# Mutations in a minibinder against an AMP-binding enzyme C-terminal domain-containing protein

Target sequence: MGTAELESALVLHENVAEAAVVGFPHEIKGQGIYAFVTLNTGVEPTDELQKELVQLVRKEIGPIASFDEVQWAPGLPKTRSGKIMRRILRKIAENDMESIGDTSTLADPSVVDDLISNRPAN

Starting binder, 65 residues: MSNAEYYAEGIRVSMEKAKIRANHELDGQDDGAPDTQELYHRRVEEYFEGYKAEFEKRLRRYLAQ

Folding the sequences together gives this model.
């Protein structure tokens, strides 16, 4: 089960605008699955919606598909061309904010601050 | 869902799949380099045409039923 397959399944949901899925160090599994999900305008991020996304990926990929963490993201870090800066997403998932590095190529640098602020507490 | 809504959704999904594929292919390349940004645009366009063609085949079968 690859991260690209999980992303492709997530975007099938009518309320999902975009998704990015990265690996992160996990205490038990060694490598966990961390999803960043951007919802369409006006859609509220709810626990029910998260359960719908899990059911969707299980339907599309298989019954053991799931996420170890899901973070609702108002936006994803992108270059001006729209390329997602997955390096930054990995650092946020790892809780390694010191290593995020240069954000000057971002189309909207405030996205990084938002993602850091919205990281689930732990 | 109307046929128009079904078509629009299929095109949207095709574009998102193209972006996902391009983002994974170019992961780890210099995000700010002009060559990387141009390559990203080219890959998205190429993959989108492929996914769109696949969707349009399914659409023709769907409408024929």
């Amino acid at each position: 089960m690859g991260t690209a397959e999980l992303e492709s399944a997530l975007v099938l949901h009518e309320n999902v605008a975009e998704a990015a899925v990265v690996g992160f160090p996990h205490e038990i599994k060694g490598q966990g699955i961390y999803a960043f999900v951007t919802l369409n305008t006006g859609v509220e991020p709810t626990d029910e919606l998260q359960k719908e996304l899990v059911q969707l990926v299980r339907k599309e990929i298989g019954p053991i598909a799931s996420f170890d963490e899901v973070q609702w993201a108002p936006g994803l870090p992108k270059t001006r061309s729209g390329k997602i800066m997955r390096r930054i997403l990995r650092k946020i998932a790892e809780n390694d904010m010191e290593s995020i590095g240069d954000t000057s190529t971002l189309a909207d640098p405030s996205v990084v601050d938002d993602l850091i602020s919205n990281r689930p507490a732990n | 869902m109307s046929n128009a809504e079904y078509y629009a959704e299929g095109i949207r999904v095709s574009m998102e799949k193209a972006k996902i594929r391009a983002n994974h292919e170019l992961d780890g390349q210099d995000d700010g380099a002009p060559d990387t940004q141009e390559l990203y645009h080219r890959r998205v366009e190429e993959y989108f045409e492929g996914y769109k063609a696949e969707f349009e085949k399914r659409l023709r079968r769907y409408l024929a039923q």

The site on the target, an AMP-binding enzyme C-terminal domain-containing protein, combined a helix running from Thr3 to Leu12, a loop from Thr79 to Met85, and a helical stretch bearing Arg86, Arg87 and Arg90. The binder's first helix lay against the Thr3 to Leu12 helix, its connecting loop offered aspartates to the target's basic residues, and its second helix met the target loop.

All structures and outcomes described here were computed with a structural model and remain plausible but unverified predictions. Each variant was compared with the parent sequence, the best design up to that point.

## Ile20 to Asn

When it came to Ile20 to Asn, predicted binding got far worse. Ile20, in the binder's first helix, had nestled against target Ala4, Glu7, Ser8 and Val11, whereas the variant could not be placed reliably on the target. A polar amide was probably a poor substitute for branched hydrocarbon on this surface, and Ile20 was retained.

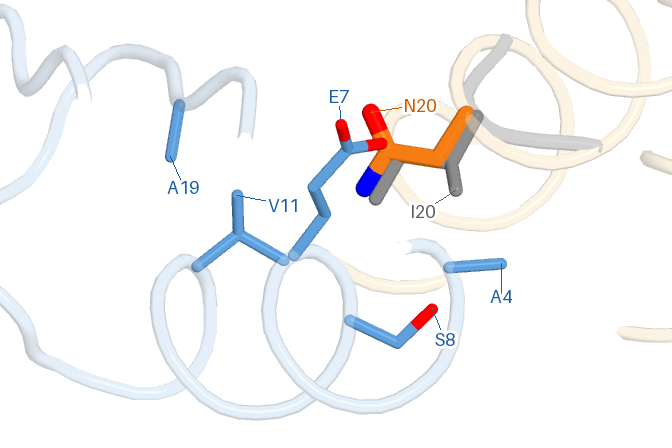
Ile20 to Asn, with the old side chain in gray, the new one in orange, and target Ala4, Glu7, Ser8, Val11 and Ala19 in blue. Throughout, dashed lines are the polar contacts of just the one model drawn; the discussion ignores those that don't recur across predictions.

## Glu16 to Arg, Ile20 to Trp and Tyr40 to Asn

The variant with Glu16 to Arg, Ile20 to Trp and Tyr40 to Asn was predicted to bind far less tightly than the parent sequence. Glu16 had touched target Val11, while Tyr40, in the second helix, had covered target Ser81, Gly82 and Lys83 and hydrogen-bonded to the Gly82 backbone. No dependable complex emerged, and the variant was dropped. Crowding by tryptophan or loss of the tyrosine ring could have been responsible, but the effects were not separable.

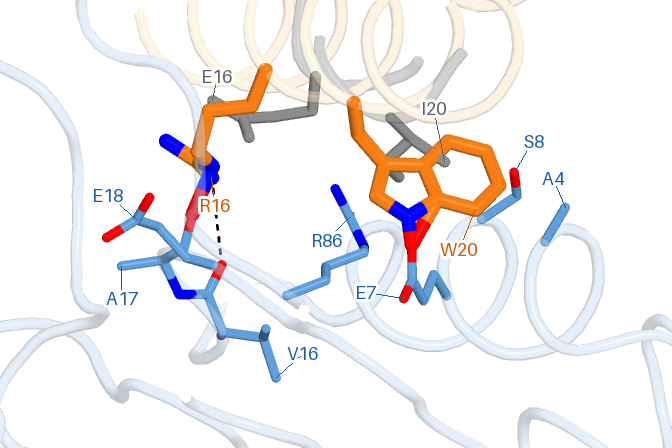
Ile20 to Trp and Glu16 to Arg, with target residues including Ala4, Glu7, Ser8, Glu18 and Arg86.

## Glu16 to Tyr, Ile20 to Ala and Leu26 to Ile

Given Glu16 to Tyr, Ile20 to Ala and Leu26 to Ile, the model expected greatly diminished binding. All lay in the first helix, where Leu26 had rested on target Lys83. Alanine may have left the space occupied by Ile20 underfilled, although the variant's uncertain placement and combined mutations prevented firm attribution. The parent sequence stood.

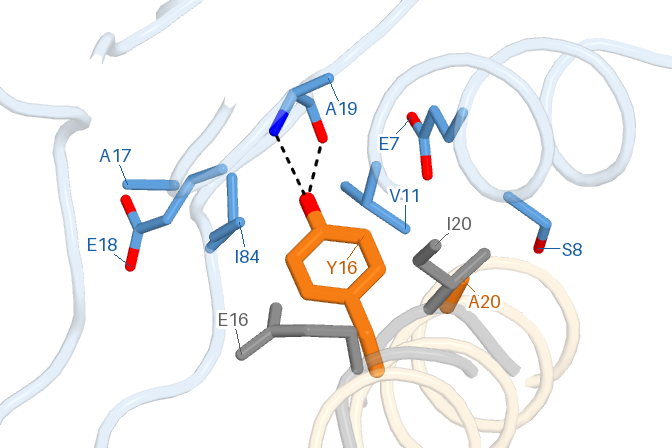
Glu16 to Tyr and Ile20 to Ala, with target residues including Glu7, Ser8, Val11 and Glu18.

## His41 to Leu

With His41 changed to Leu, predicted binding went up. Both side chains lay against target Ser81 from the second helix. Elsewhere, binder Gln37 gained a hydrogen bond to the Ser81 backbone, and binder Leu26 lost its contact with target Lys83. Leucine favors helices and may have seated this one better against the target loop. The mutation was carried forward.

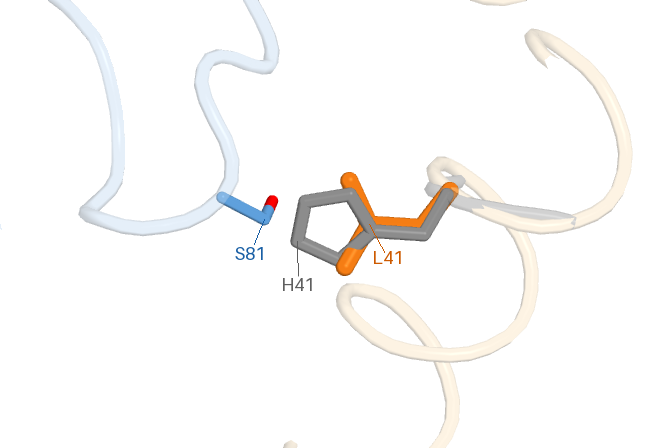
His41 to Leu beside target Ser81.

## Glu16 to Lys and Ile20 to Met

For Glu16 to Lys together with Ile20 to Met, computed binding got far worse. Both original residues had touched target Val11, and the variant found no convincing position on the target. Methionine is hydrophobic but longer and more flexible than isoleucine, so shape may have mattered, as may the charge reversal at position 16. Neither mutation was kept.

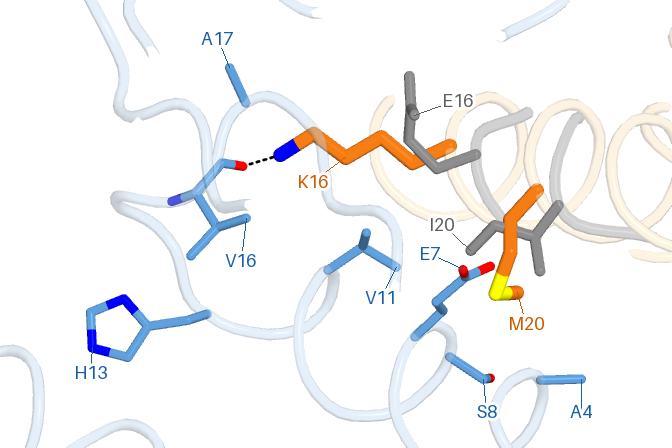
Ile20 to Met and Glu16 to Lys, with target residues including Ala4, Glu7, Ser8 and Val11.

## Leu41 to Lys

The Leu41 to Lys variant was predicted to bind about as tightly as the parent sequence. Lysine preserved the contact with target Ser81, presumably through the hydrocarbon part of its side chain, which suggested that this position could tolerate a charged tip. Leu41 stayed.

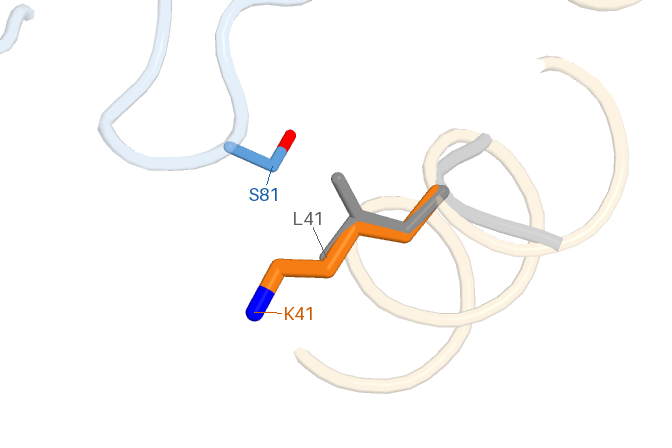
Leu41 to Lys beside target Ser81.

## Ile20 to Ser

Given Ile20 to Ser, the model expected diminished binding. Serine exchanged isoleucine's broad contact with the target helix for a hydrogen bond to target Glu7. Binder His24 lost its own bond to Glu7 and bonded instead to target Thr3 and the Ala4 backbone, while binder Asn23 came against target Arg86. The new contacts apparently did not repay the lost nonpolar packing, and the mutation was discarded.

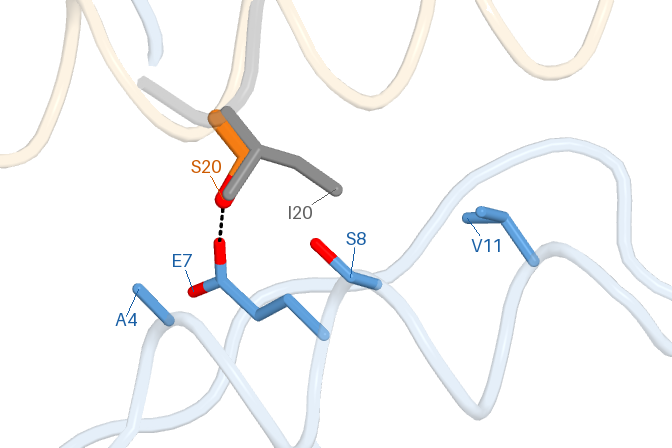
Ile20 to Ser, with target Ala4, Glu7, Ser8 and Val11.

## Arg12 to Gln, Val13 to Met and Asp31 to His

With Arg12 changed to Gln, Val13 to Met and Asp31 to His, predicted binding went down sharply. In the first helix, Arg12 had hydrogen-bonded to the backbone of target Val11, and Val13 had touched target Leu12. In the binder loop, Asp31 had formed a salt bridge with target Lys83 and leaned on Met85. The variant had no trustworthy bound arrangement, perhaps because separate parts of the interface were disturbed at once. It was set aside.

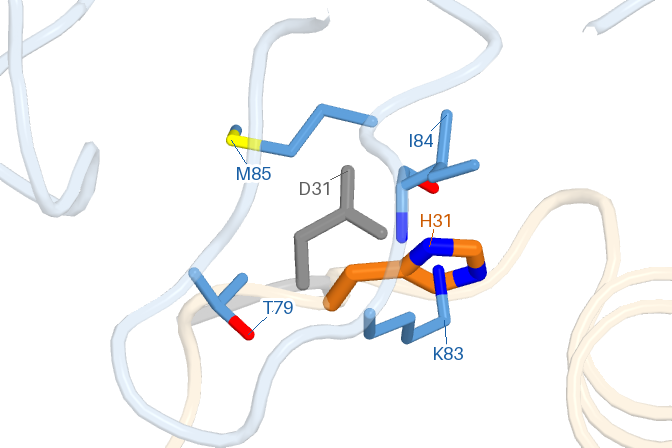
Asp31 to His, with the variant laid onto the earlier design's pose beside target Thr79, Lys83, Ile84 and Met85.

## Ile20 to Tyr

In the case of Ile20 to Tyr, predicted binding got far worse. Isoleucine's contacts with target Ala4, Glu7, Ser8 and Val11 gave way to no well-defined complex. The aromatic ring was probably too bulky. Together with the asparagine and serine results, this pointed to a need for a compact hydrophobic residue, and Ile20 remained.

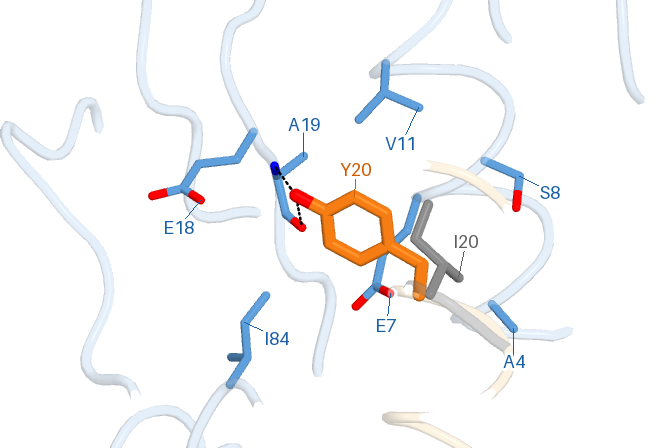
Ile20 to Tyr, with target residues including Ala4, Glu7, Ser8, Val11 and Ile84.

## Glu9 to Gln and Gln37 to Glu

The variant with Glu9 to Gln and Gln37 to Glu was predicted to bind more tightly than the parent sequence. In the first helix, Glu9 had only grazed target Leu12, whereas Gln9, whose amide can donate a hydrogen bond, bonded to its backbone. In the second helix, Gln37 had engaged only target Ser81. Glu37 lay against target Thr79 and Ser81 and hydrogen-bonded to their side chains and to the backbone of Arg80 and Ser81.

A carboxylate suits a loop lined with hydroxyl and backbone NH donors, though either mutation could have supplied the gain. Both entered the parent sequence.

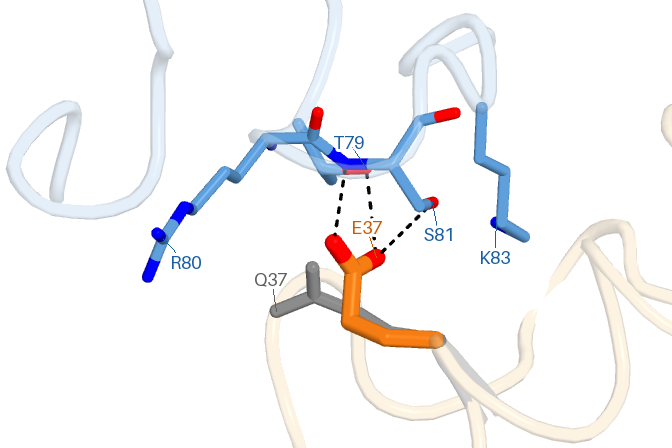
Gln37 to Glu, with target Thr79, Arg80, Ser81 and Lys83.

## Glu16 to Gln

Given Glu16 to Gln, the model expected essentially unaltered binding. Glu16 had rested on target Val11, close to the like charge of target Glu18. Glutamine kept the Val11 contact and removed the charge, so the repulsion had probably cost little. The mutation was not adopted.

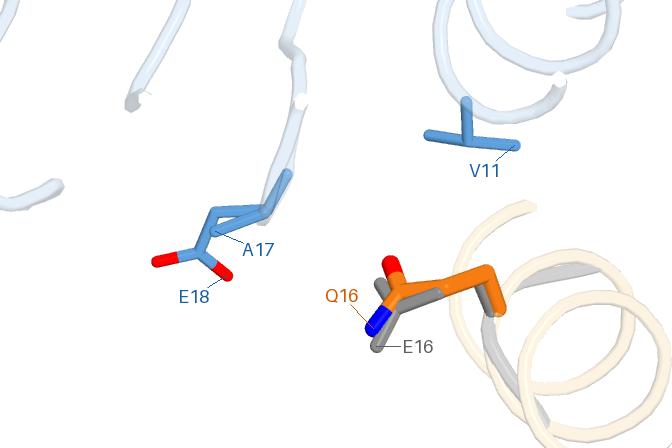
Glu16 to Gln, with target Val11, Ala17 and Glu18.

## Asp31 to Pro and Leu41 to Ala

With Asp31 changed to Pro and Leu41 to Ala, predicted binding went down. Proline still touched target Met85 but could not replace the salt bridge to target Lys83, and the short alanine made no lasting contact where leucine had reached target Ser81. Either loss, or proline's constraint on the binder loop, might have explained the decline. The parent sequence was unchanged.

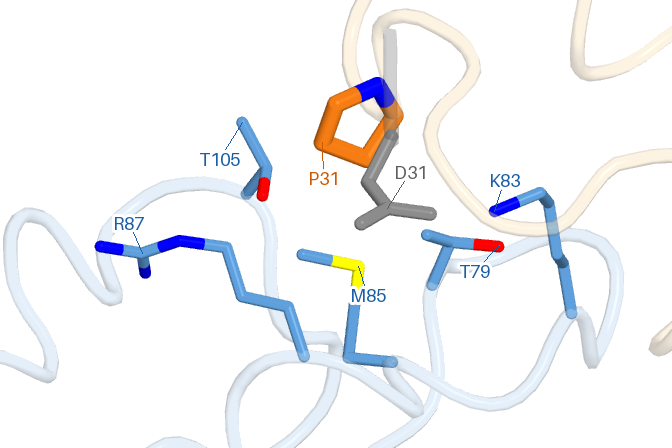
Asp31 to Pro, with target Thr79, Lys83, Met85, Arg87 and Thr105.

## Gln9 to Tyr

When it came to Gln9 to Tyr, predicted binding stayed about where it was. Tyrosine, like glutamine, hydrogen-bonded to the backbone of target Leu12. The position seemed to accept donors of quite different shapes, with no evident benefit from a ring. Gln9 was retained.

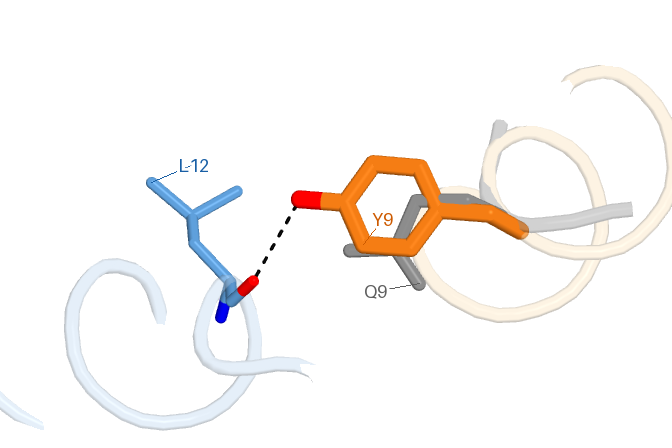
Gln9 to Tyr beside target Leu12.

## Asp27 to Glu

The Asp27 to Glu variant was predicted to bind about as tightly as the parent sequence. From the binder loop, either acid lay against target Arg86 and formed salt bridges with Arg86 and Arg90, whose flexibility probably accommodated the extra methylene. Binder Asn23 gained a hydrogen bond to target Lys83 without apparent benefit, and Asp27 stayed.

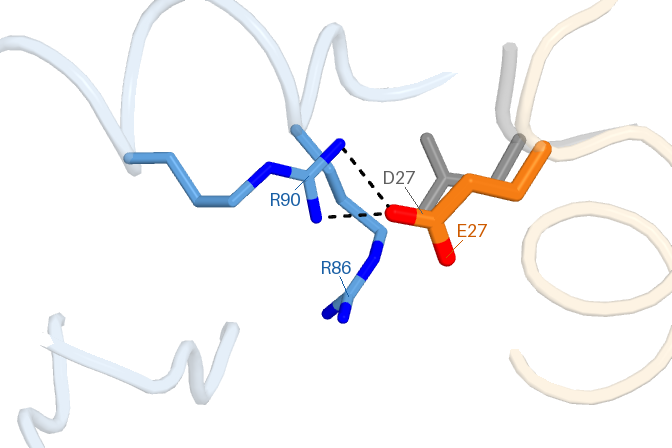
Asp27 to Glu, with target Arg86 and Arg90.

## His24 to Glu, Asp31 to His and Thr36 to Asp

Given His24 to Glu, Asp31 to His and Thr36 to Asp, the model expected greatly diminished binding. His24, in the first helix, had fitted among target Thr3, Ala4, Glu7 and Arg86, hydrogen-bonding to Glu7 and Arg86. Glu24 merely brushed Ala4, possibly repelled by Glu7. His31 gave up target Lys83 and Met85 for a glancing contact with Thr105, and Asp36, in the second helix, lost threonine's contact with Lys83.

Binder Gln29 and Asp30 found new contacts, but binder Gln9 lost its bond to target Leu12, and Ile20 left target Ser8. The disruption could not be assigned to one mutation, and none was kept.

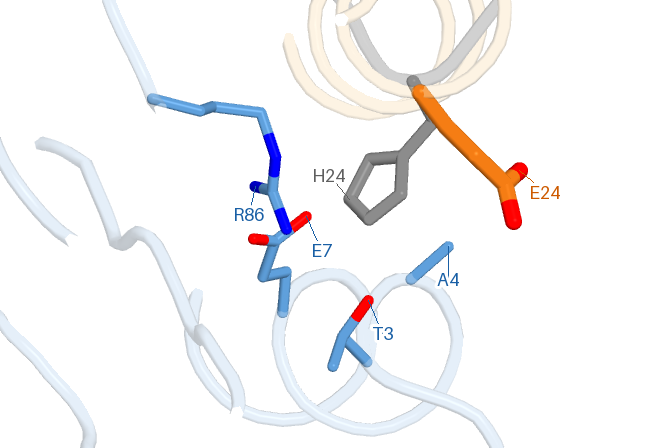
His24 to Glu, with target Thr3, Ala4, Glu7 and Arg86.

## Tyr6 to Phe, Lys17 to Leu and Leu59 to Phe

With Tyr6 changed to Phe, Lys17 to Leu and Leu59 to Phe, predicted binding went up. Lys17, in the first helix, had scarcely reached target Ser8, whereas Leu17 settled against it as binder Ile20 gave up that contact. Positions 6 and 59, in the first and second helices, had no persistent target contact before or after. Leucine may have extended the nonpolar face, and the phenylalanines may have affected the binder's own fold, but their shares were unresolved. All three mutations were carried forward.

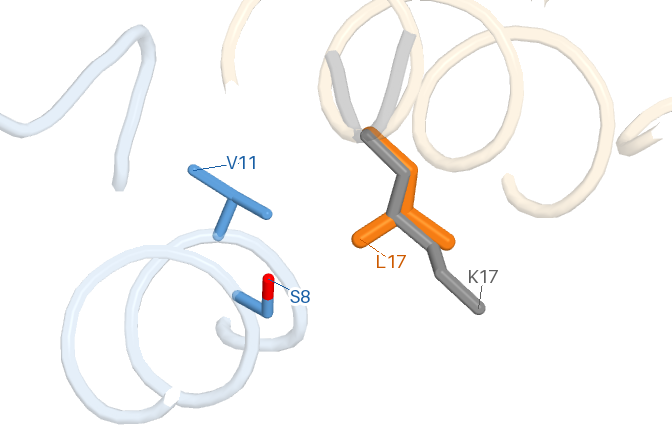
Lys17 to Leu, with target Ser8 and Val11.

## The resulting design

The best design combined Tyr6 to Phe, Glu9 to Gln, Lys17 to Leu, Gln37 to Glu, His41 to Leu and Leu59 to Phe. It was predicted to bind far better than the starting binder, and its interface was modelled with confidence.

Final sequence: MSNAEFYAQGIRVSMELAKIRANHELDGQDDGAPDTEELYLRRVEEYFEGYKAEFEKRFRRYLAQ

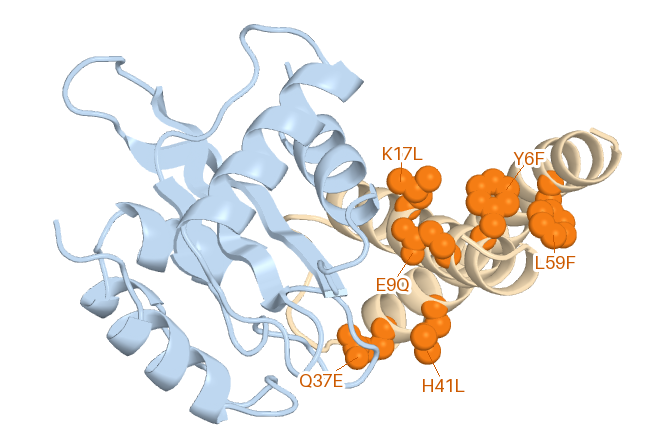
The whole final complex, with the target in pale blue, the binder in pale orange, and side chains that differ from the start as orange spheres.

## What the predictions favored

Against the target helix, the predictions favored a compact, branched hydrophobic residue at binder position 20, with His24 bridging target Glu7 and Arg86. Leu17 and a hydrogen-bond donor at position 9 also suited this face, though both first arrived alongside other mutations.

At the target loop, the favored arrangement had a carboxylate at binder position 37, the ring of Tyr40 across target Ser81 to Lys83, and leucine or lysine at position 41 reaching Ser81. Acids in the binder loop complemented the basic patch. Either aspartate or glutamate served at position 27, and Asp31 paired with target Lys83 in earlier designs and Arg87 in the final one.

The clearest changes to avoid were polar or bulky aromatic replacements for Ile20, and every variant lacking that isoleucine had weaker predicted binding. Combinations that removed Arg12, Val13, His24, Asp31, Thr36 or Tyr40 were also disfavored, although the individual contributions of those binder residues remained uncertain.